# Substitutions in a nanobody against bacterial thioredoxin

Target, bacterial thioredoxin: MKPIELKEATFADQIAKGVTLVDFWAAWCGPCKMQGPILDALAADLGDAVTIGKINVDDEAALAGRFNIRSIPTLAIFKDGQLADISVGLQSKEALRAKIDAILQ

Starting nanobody, numbered sequentially along the chain: QVQLVESGGGLVQPGGSLRLSCAASGRTFFYFMMNWVRQPPGKGLEWVSGIGGDGNFTTYADSVEGRFTIIRDNDKKMVYLQMTSLKTEDTAVYYCAKGVFGLGGRRFDYEGQGTQVTVSS

A model of the two together, with the target as the first chain:
């Protein structure tokens, strides 16, 4: 399943059920560009087991502010509407998979 | 499952310092954000601070930012709250919590009895 773009208006509904991995990014962010292909590969491996969403912090400043996003990329994992984990910086596919597997248990 | 035991509370004067500890169990501790929440006398729970599983994301309530520092040691499965410049309004029972809510509701996943902090002249 391809990563989806998240906006303030749809965010709450889209994280409400299941596991959602959220990538806070911006076009000016070099490491964020490296994160994208990693998320594409992860989405291909996991299919419908996880939703992968992206939030452009320049477009969605209110969402970024709600989670105190001060550095990008930042990756947050929600389960059933609850923030299960959040981490700053580029994450490998293996690290993200391990976190998702632990959350799905 | 994760079991959580808080300690380190006590009676301190305004301006004082304390370090709270949270001992966690379970093999997946380091995959999860951990939080401190508190319950002031006669009031509901309020979120204080959170730290991501690998420790490089920290966040604080406005009322404590600059005074409190959250720290984790994944090897020892510990979370700490270093409190300085304590004020009487910091008086509360403090709990360590997994999976503190950000959107969709205010649910705190805490299992411990908490640790009492009393700030009084």
């Amino acid at each position: 399943m391809k990563p989806i773009e998240l906006k303030e208006a749809t965010f709450a509904d889209q994280i409400a059920k299941g596991v959602t991995l959220v990538d806070f990014w911006a076009a000016w962010c070099g490491p964020c560009k490296m994160q994208g292909p990693i998320l594409d590969a992860l989405a291909a491996d996991l299919g419908d087991a996880v939703t992968i969403g992206k939030i452009n912090v320049d477009d969605e400043a209110a969402l970024a502010g709600r989670f105190n996003i001060r550095s990008i990329p930042t990756l947050a994992i929600f389960k059933d509407g609850q923030l299960a984990d959040i981490s700053v910086g580029l994450q490998s596919k293996e690290a993200l998979r391990a976190k998702i597997d632990a959350i799905l248990q | 499952q994760v079991q959580l035991v808080e300690s380190g509370g006590g009676l301190v004067q305004p301006g004082g310092s304390l370090r709270l500890s949270c001992a966690a169990s379970g093999r997946t501790f380091f995959y999860f954000m951990m939080n401190w929440v508190r319950q002031p006398p006669g009031k509901g729970l309020e979120w204080v601070s959170g730290i991501g599983g690998d420790g490089n994301f920290t966040t604080y309530a406005d009322s404590v930012e600059g005074r409190f520092t959250i720290i984790r040691d994944n090897d020892k499965k510990m979370v700490y709250l270093q409190m300085t410049s304590l004020k009487t309004e910091d008086t509360a029972v403090y709990y360590c919590a997994k999976g503190v809510f950000g959107l969709g509701g205010r649910r705190f996943d805490y299992e411990g009895q908490g640790t009492q902090v009393t700030v009084s002249s």

All structures and outcomes described here were computed, not measured.

## Threonine at 32, tyrosine at 108

With threonine in place of Phe32 and tyrosine in place of Phe108, the nanobody ranked lower than the starting design, the first baseline. Phe32 had rested against target Ala84 and Ile103, whereas threonine only grazed Ala84 and Asp85. Binder Tyr31 also lost some packing. Position 108 made no lasting contact either way, so the missing ring at 32 was the likelier cause.

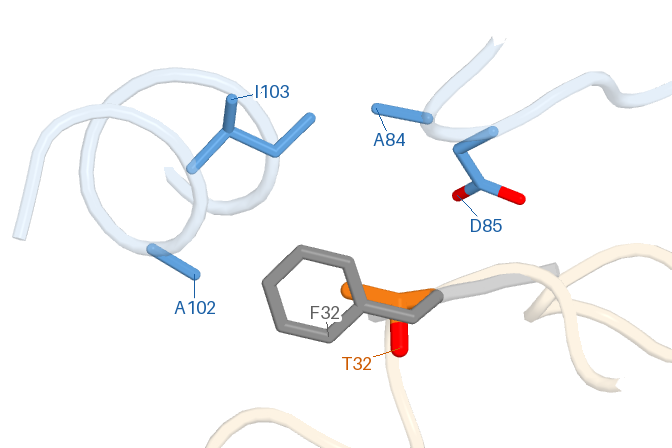
Threonine in place of Phe32 near target Ala84, Asp85 and Ile103, with the old side chain gray, the new one orange and target residues blue. Here and below, any dashes link polar atoms that lie close in one sampled model; the text counts only contacts that most of the models share.

## Serine at 56, aspartate at 57

Serine in place of Asn56, with aspartate in place of Phe57, ranked far worse. Asn56 had hydrogen-bonded to target Ser87 and the Val88 backbone, while Phe57 covered Ile86 and Val88. The mutant could not be placed reliably, but a charge beside those hydrophobic strand residues was plausibly costly.

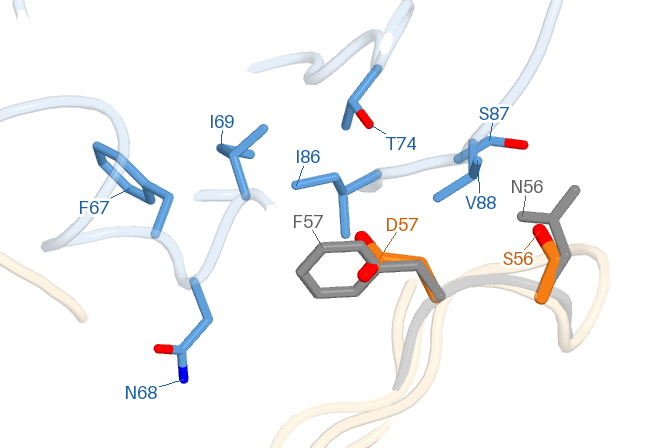
Serine in place of Asn56 and aspartate in place of Phe57, overlaid on the baseline pose near target Ile86, Ser87 and Val88.

## Tyrosine at 57

Tyrosine in place of Phe57 left predicted affinity about the same and was not kept. The ring still covered target Ile86 and Val88 and added a hydrogen bond to the Phe67 backbone. Binder Thr59 lost its bond to target Asn68, perhaps cancelling the gain.

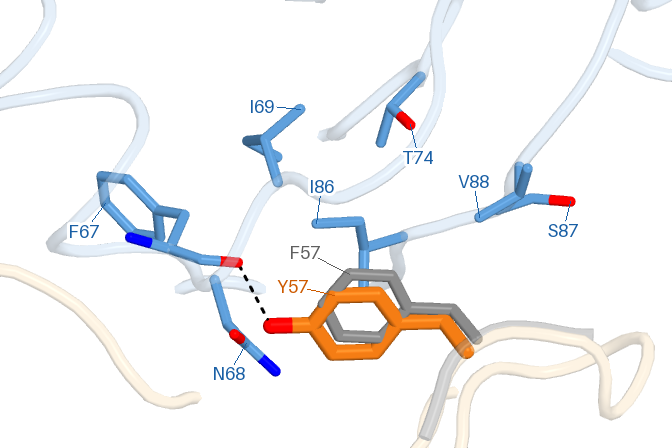
Tyrosine in place of Phe57 near target Phe67, Asn68, Ile86 and Val88.

## Leucine at 59

Leucine in place of Thr59 was expected to reduce affinity. It lay against target Asn68 but could not reproduce threonine's hydrogen bond, suggesting that this polar loop residue was poorly served by a hydrocarbon neighbor.

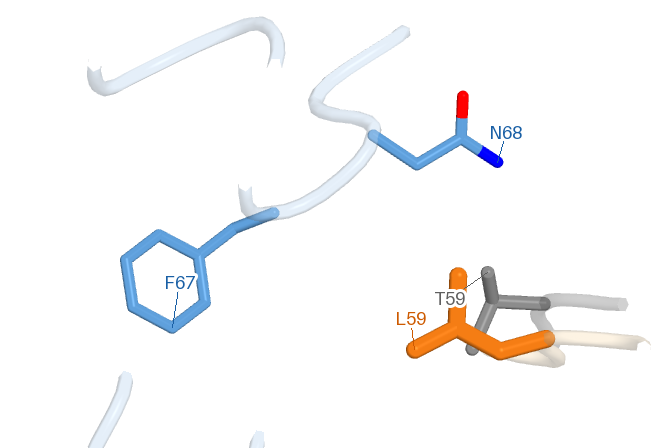
Leucine in place of Thr59 near target Phe67 and Asn68.

## Leucine at 53

The mutant with leucine in place of Gly53 ranked far lower. The glycine backbone had hydrogen-bonded to target Asp85. No dependable binding arrangement emerged with leucine, possibly because such a close approach left no room for a bulky side chain.

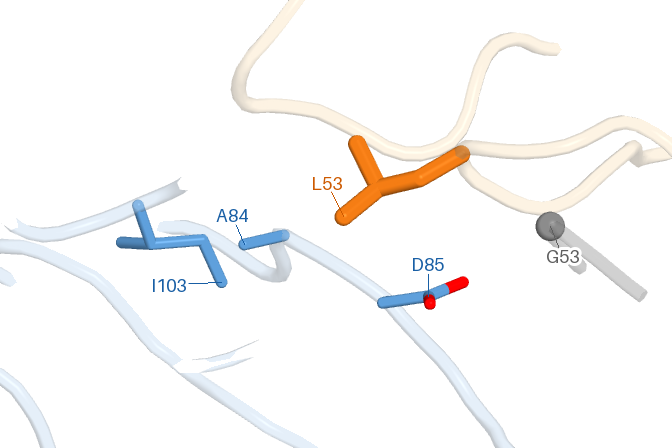
Leucine in place of Gly53 near target Ala84, Asp85 and Ile103.

## Histidine at 33 and 107

Histidine in place of both Met33 and Arg107 sharply lowered predicted affinity. Met33 had nestled against target Leu83 and Ile86, its backbone bonding to Ala84 and Asp85, while Arg107 had no stable partner. The mutant's placement was uncertain, but losing flexible, hydrophobic methionine from that strand seemed the likelier problem.

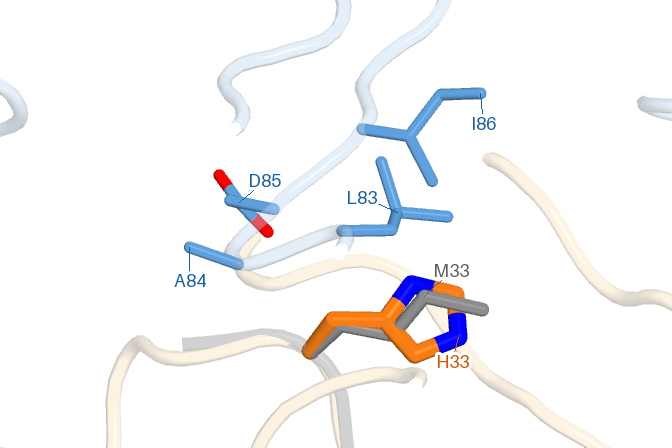
Histidine in place of Met33, overlaid on the baseline pose near target Leu83 through Ile86.

## Tyrosine at 57, proline at 102

Tyrosine in place of Phe57, now with proline in place of Gly102, ranked higher and became the baseline. Tyr57 again bonded to the target's Phe67 backbone. Where glycine had made no consistent contact, proline met target Phe67 and Phe78. Since tyrosine alone had been neutral, proline probably supplied the gain, adding hydrophobic surface and perhaps stiffening its loop.

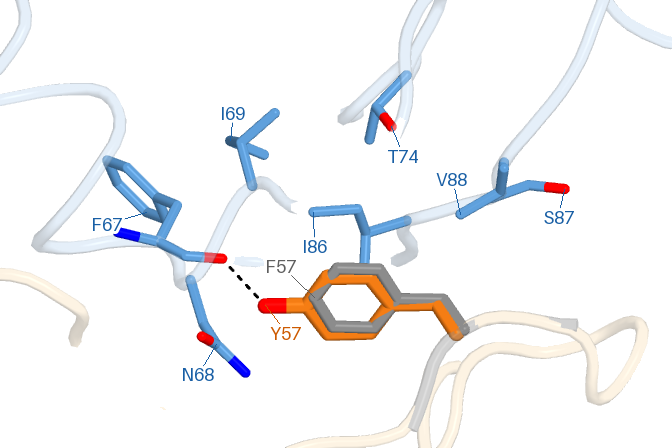
Tyrosine in place of Phe57 beside target Phe67, Ile86 and Val88.

## Histidine at 31, aspartate at 56

Histidine in place of Tyr31 and aspartate in place of Asn56 together ranked far worse. Tyr31 had lain along the target helix at Ala98, Lys99 and Ala102, and Asn56 had bonded to target Ser87 and Val88. Aspartate lacks asparagine's hydrogen-bond-donating amide, but without a trustworthy model neither substitution could be singled out.

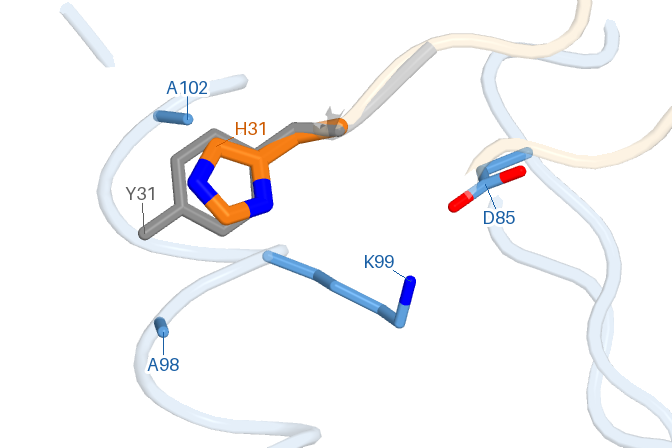
Histidine in place of Tyr31 near target Ala98, Lys99 and Ala102.

## Arginine at 31, serine at 56

Arginine in place of Tyr31, with serine in place of Asn56, ranked level with the baseline and was set aside. Arg31 gave up the helix packing and merely brushed target Asp85. Ser56 kept the contacts with target Val88 but not the bond to Ser87, and binder Asp54 lost its salt bridge to target Lys99. The contacts did not explain why these losses were tolerated.

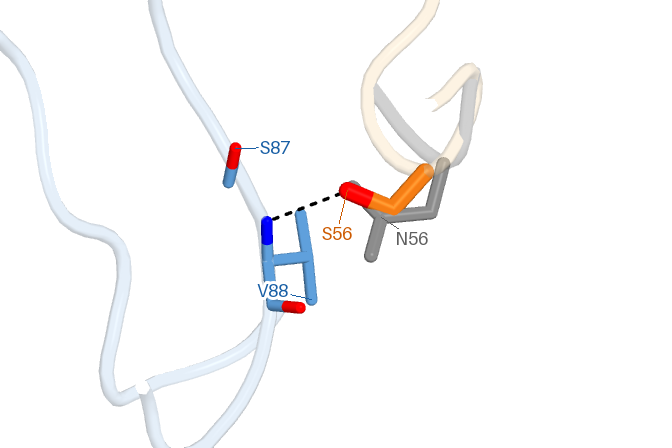
Serine in place of Asn56 near target Ser87 and Val88.

## Phenylalanine at 57, glutamine at 102

Predicted affinity was lower with phenylalanine in place of Tyr57 and glutamine in place of Pro102. The hydrogen bond to the target's Phe67 backbone disappeared, and glutamine traded proline's packing against target Phe67 and Phe78 for glancing contact with Gly81 and Gln82. The two rings at 57 had earlier ranked alike, which pointed toward position 102.

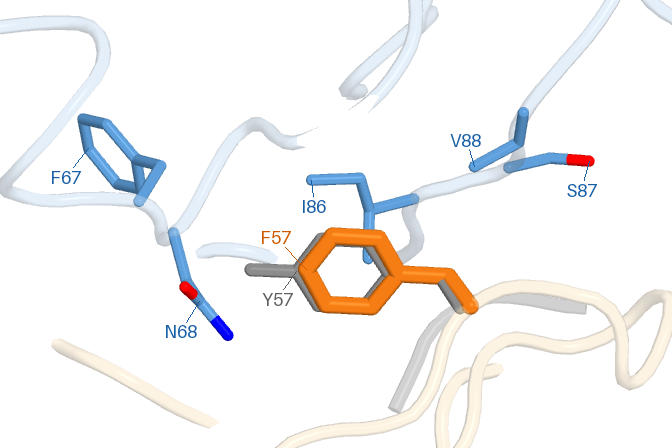
Phenylalanine in place of Tyr57 near target Phe67, Ile86 and Val88.

## Tryptophan at 101

Tryptophan in place of Phe101 was expected to enhance affinity greatly, and this mutant became the baseline. Tryptophan preserved the packing against target Gly81 and Gln82 and added a hydrogen bond to the Asp80 backbone. Its ring NH, which phenylalanine lacks, likely suited this loop. Nearby, binder Pro102 gained contact with target Leu83, and binder Leu103 with target Ile15.

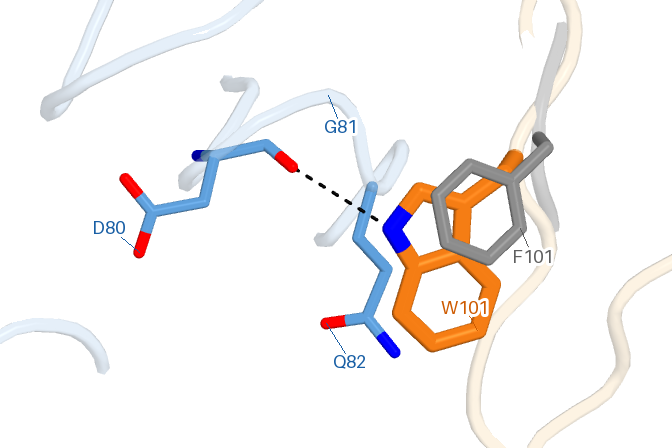
Tryptophan in place of Phe101 near target Asp80, Gly81 and Gln82.

## Glutamine at 54, leucine at 101

Glutamine in place of Asp54, with leucine in place of Trp101, ranked far lower. Neutral glutamine bonded to target Ser87 and Gln91 but forfeited the Lys99 salt bridge. Leucine lost the bond to target Asp80 and scarcely reached Gly81 and Gln82. Binder Asn56, Pro102 and Leu103 also shed contacts, so either site could have contributed.

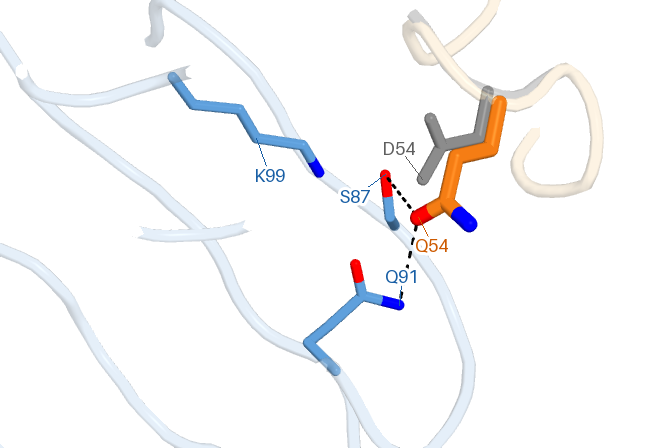
Glutamine in place of Asp54 near target Ser87, Gln91 and Lys99.

## Asparagine at 31

Asparagine in place of Tyr31 gave far lower predicted affinity. The short amide only skimmed target Asp85 and Lys99, abandoning tyrosine's helix packing. Binder Asn56 lost its bond to target Ser87, and binder Trp101 its hold on target Asp80 and Gln82. Because the arginine mutant had tolerated leaving the helix, these wider losses may have made the difference.

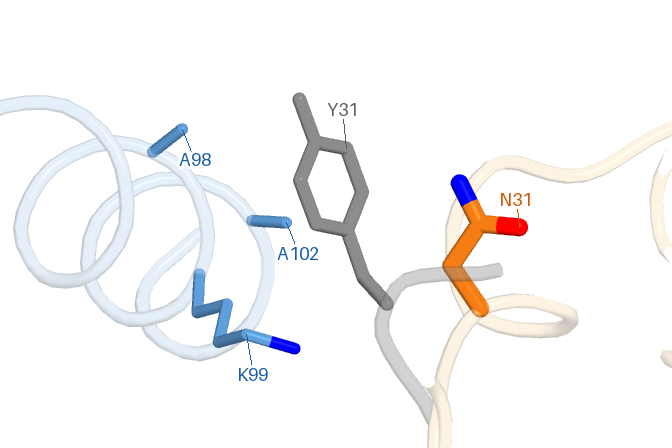
Asparagine in place of Tyr31 near target Ala98, Lys99 and Ala102.

## Glutamate at 54

Glutamate in place of Asp54 ranked about the same, so aspartate stayed. Both acids hydrogen-bonded to target Ser87 and paired with Lys99, suggesting that the site could accommodate the extra length.

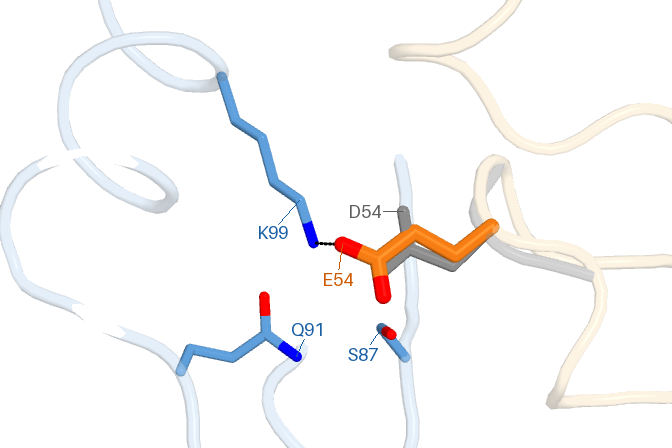
Glutamate in place of Asp54 near target Ser87, Gln91 and Lys99.

## Arginine at 30, glutamine at 106

Arginine in place of Phe30 and glutamine in place of Arg106 ranked better together, and both entered the baseline. Neither position engaged the target consistently before or after, so the contacts offered no explanation.

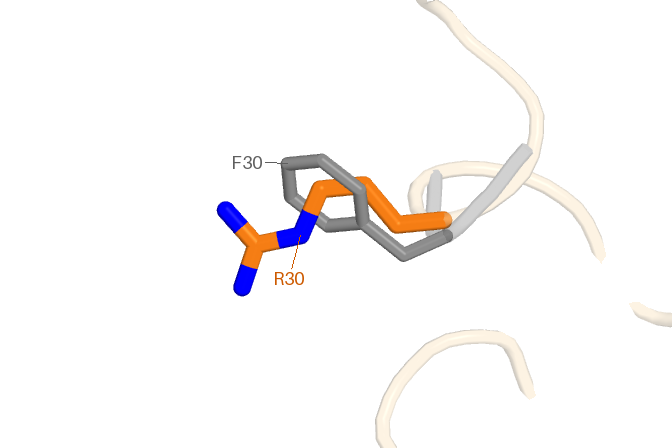
Arginine in place of Phe30, with no target residue close enough to draw.

## Serine at 28, tyrosine at 99

Serine in place of Thr28, with tyrosine in place of Gly99, ranked worse. Lacking threonine's methyl group, serine hardly reached target Ala102. Tyrosine pressed against target Gln82 and Ala84 where glycine had only grazed Gln82, and binder Pro102 gained packing too. However, binder Trp101 lost its bond to target Asp80, and the losses apparently outweighed the added contact.

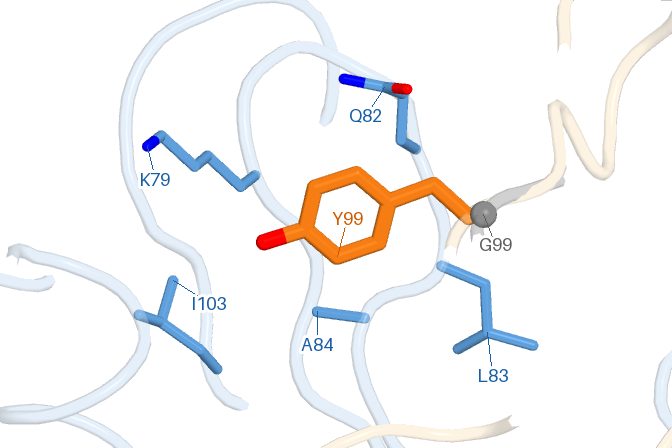
Tyrosine in place of Gly99 near target Gln82, Leu83 and Ala84.

## What the predictions favored

The best design ranked far above the start, carrying Arg30, Tyr57, Trp101, Pro102 and Gln106 as its substitutions.

Final nanobody: QVQLVESGGGLVQPGGSLRLSCAASGRTFRYFMMNWVRQPPGKGLEWVSGIGGDGNYTTYADSVEGRFTIIRDNDKKMVYLQMTSLKTEDTAVYYCAKGVWPLGGQRFDYEGQGTQVTVSS

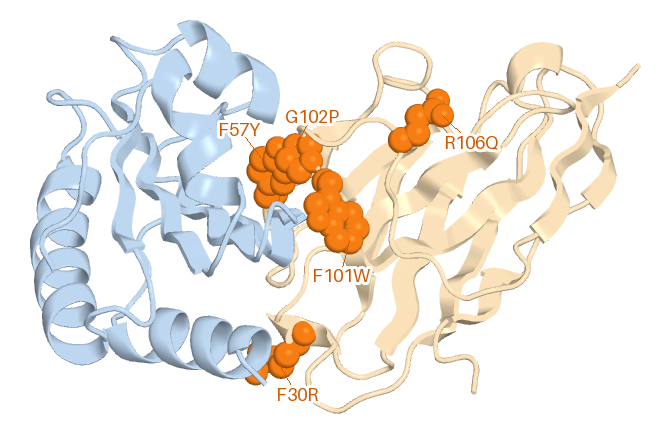
The final complex, with the target pale blue, the binder pale orange and side chains that differ from the start as orange spheres.

The predictions favored hydrophobic packing combined with hydrogen bonds to the target's backbone. Along the target strand from Leu83 to Val88, this meant methionine at binder position 33, glycine at 53, a small neutral polar residue at 56 and an aromatic ring at 57. Either acid at 54 suited target Ser87 and Lys99.

Tryptophan at binder position 101 gave the clearest single gain, against the target's Asp80 loop, with binder Pro102 and Leu103 covering nearby hydrophobic residues. Binder Thr28, Tyr31 and Phe32 lined the target helix around Ala102, although arginine at 31 was tolerated alongside serine at 56.

The predictions disfavored leucine at 53 or 59 and asparagine at 31. Paired substitutions argued less firmly against aspartate at 56 or 57, histidine at 31 or 33, smaller side chains at 32 or 101, glutamine at 54 or 102, and bulk at 99.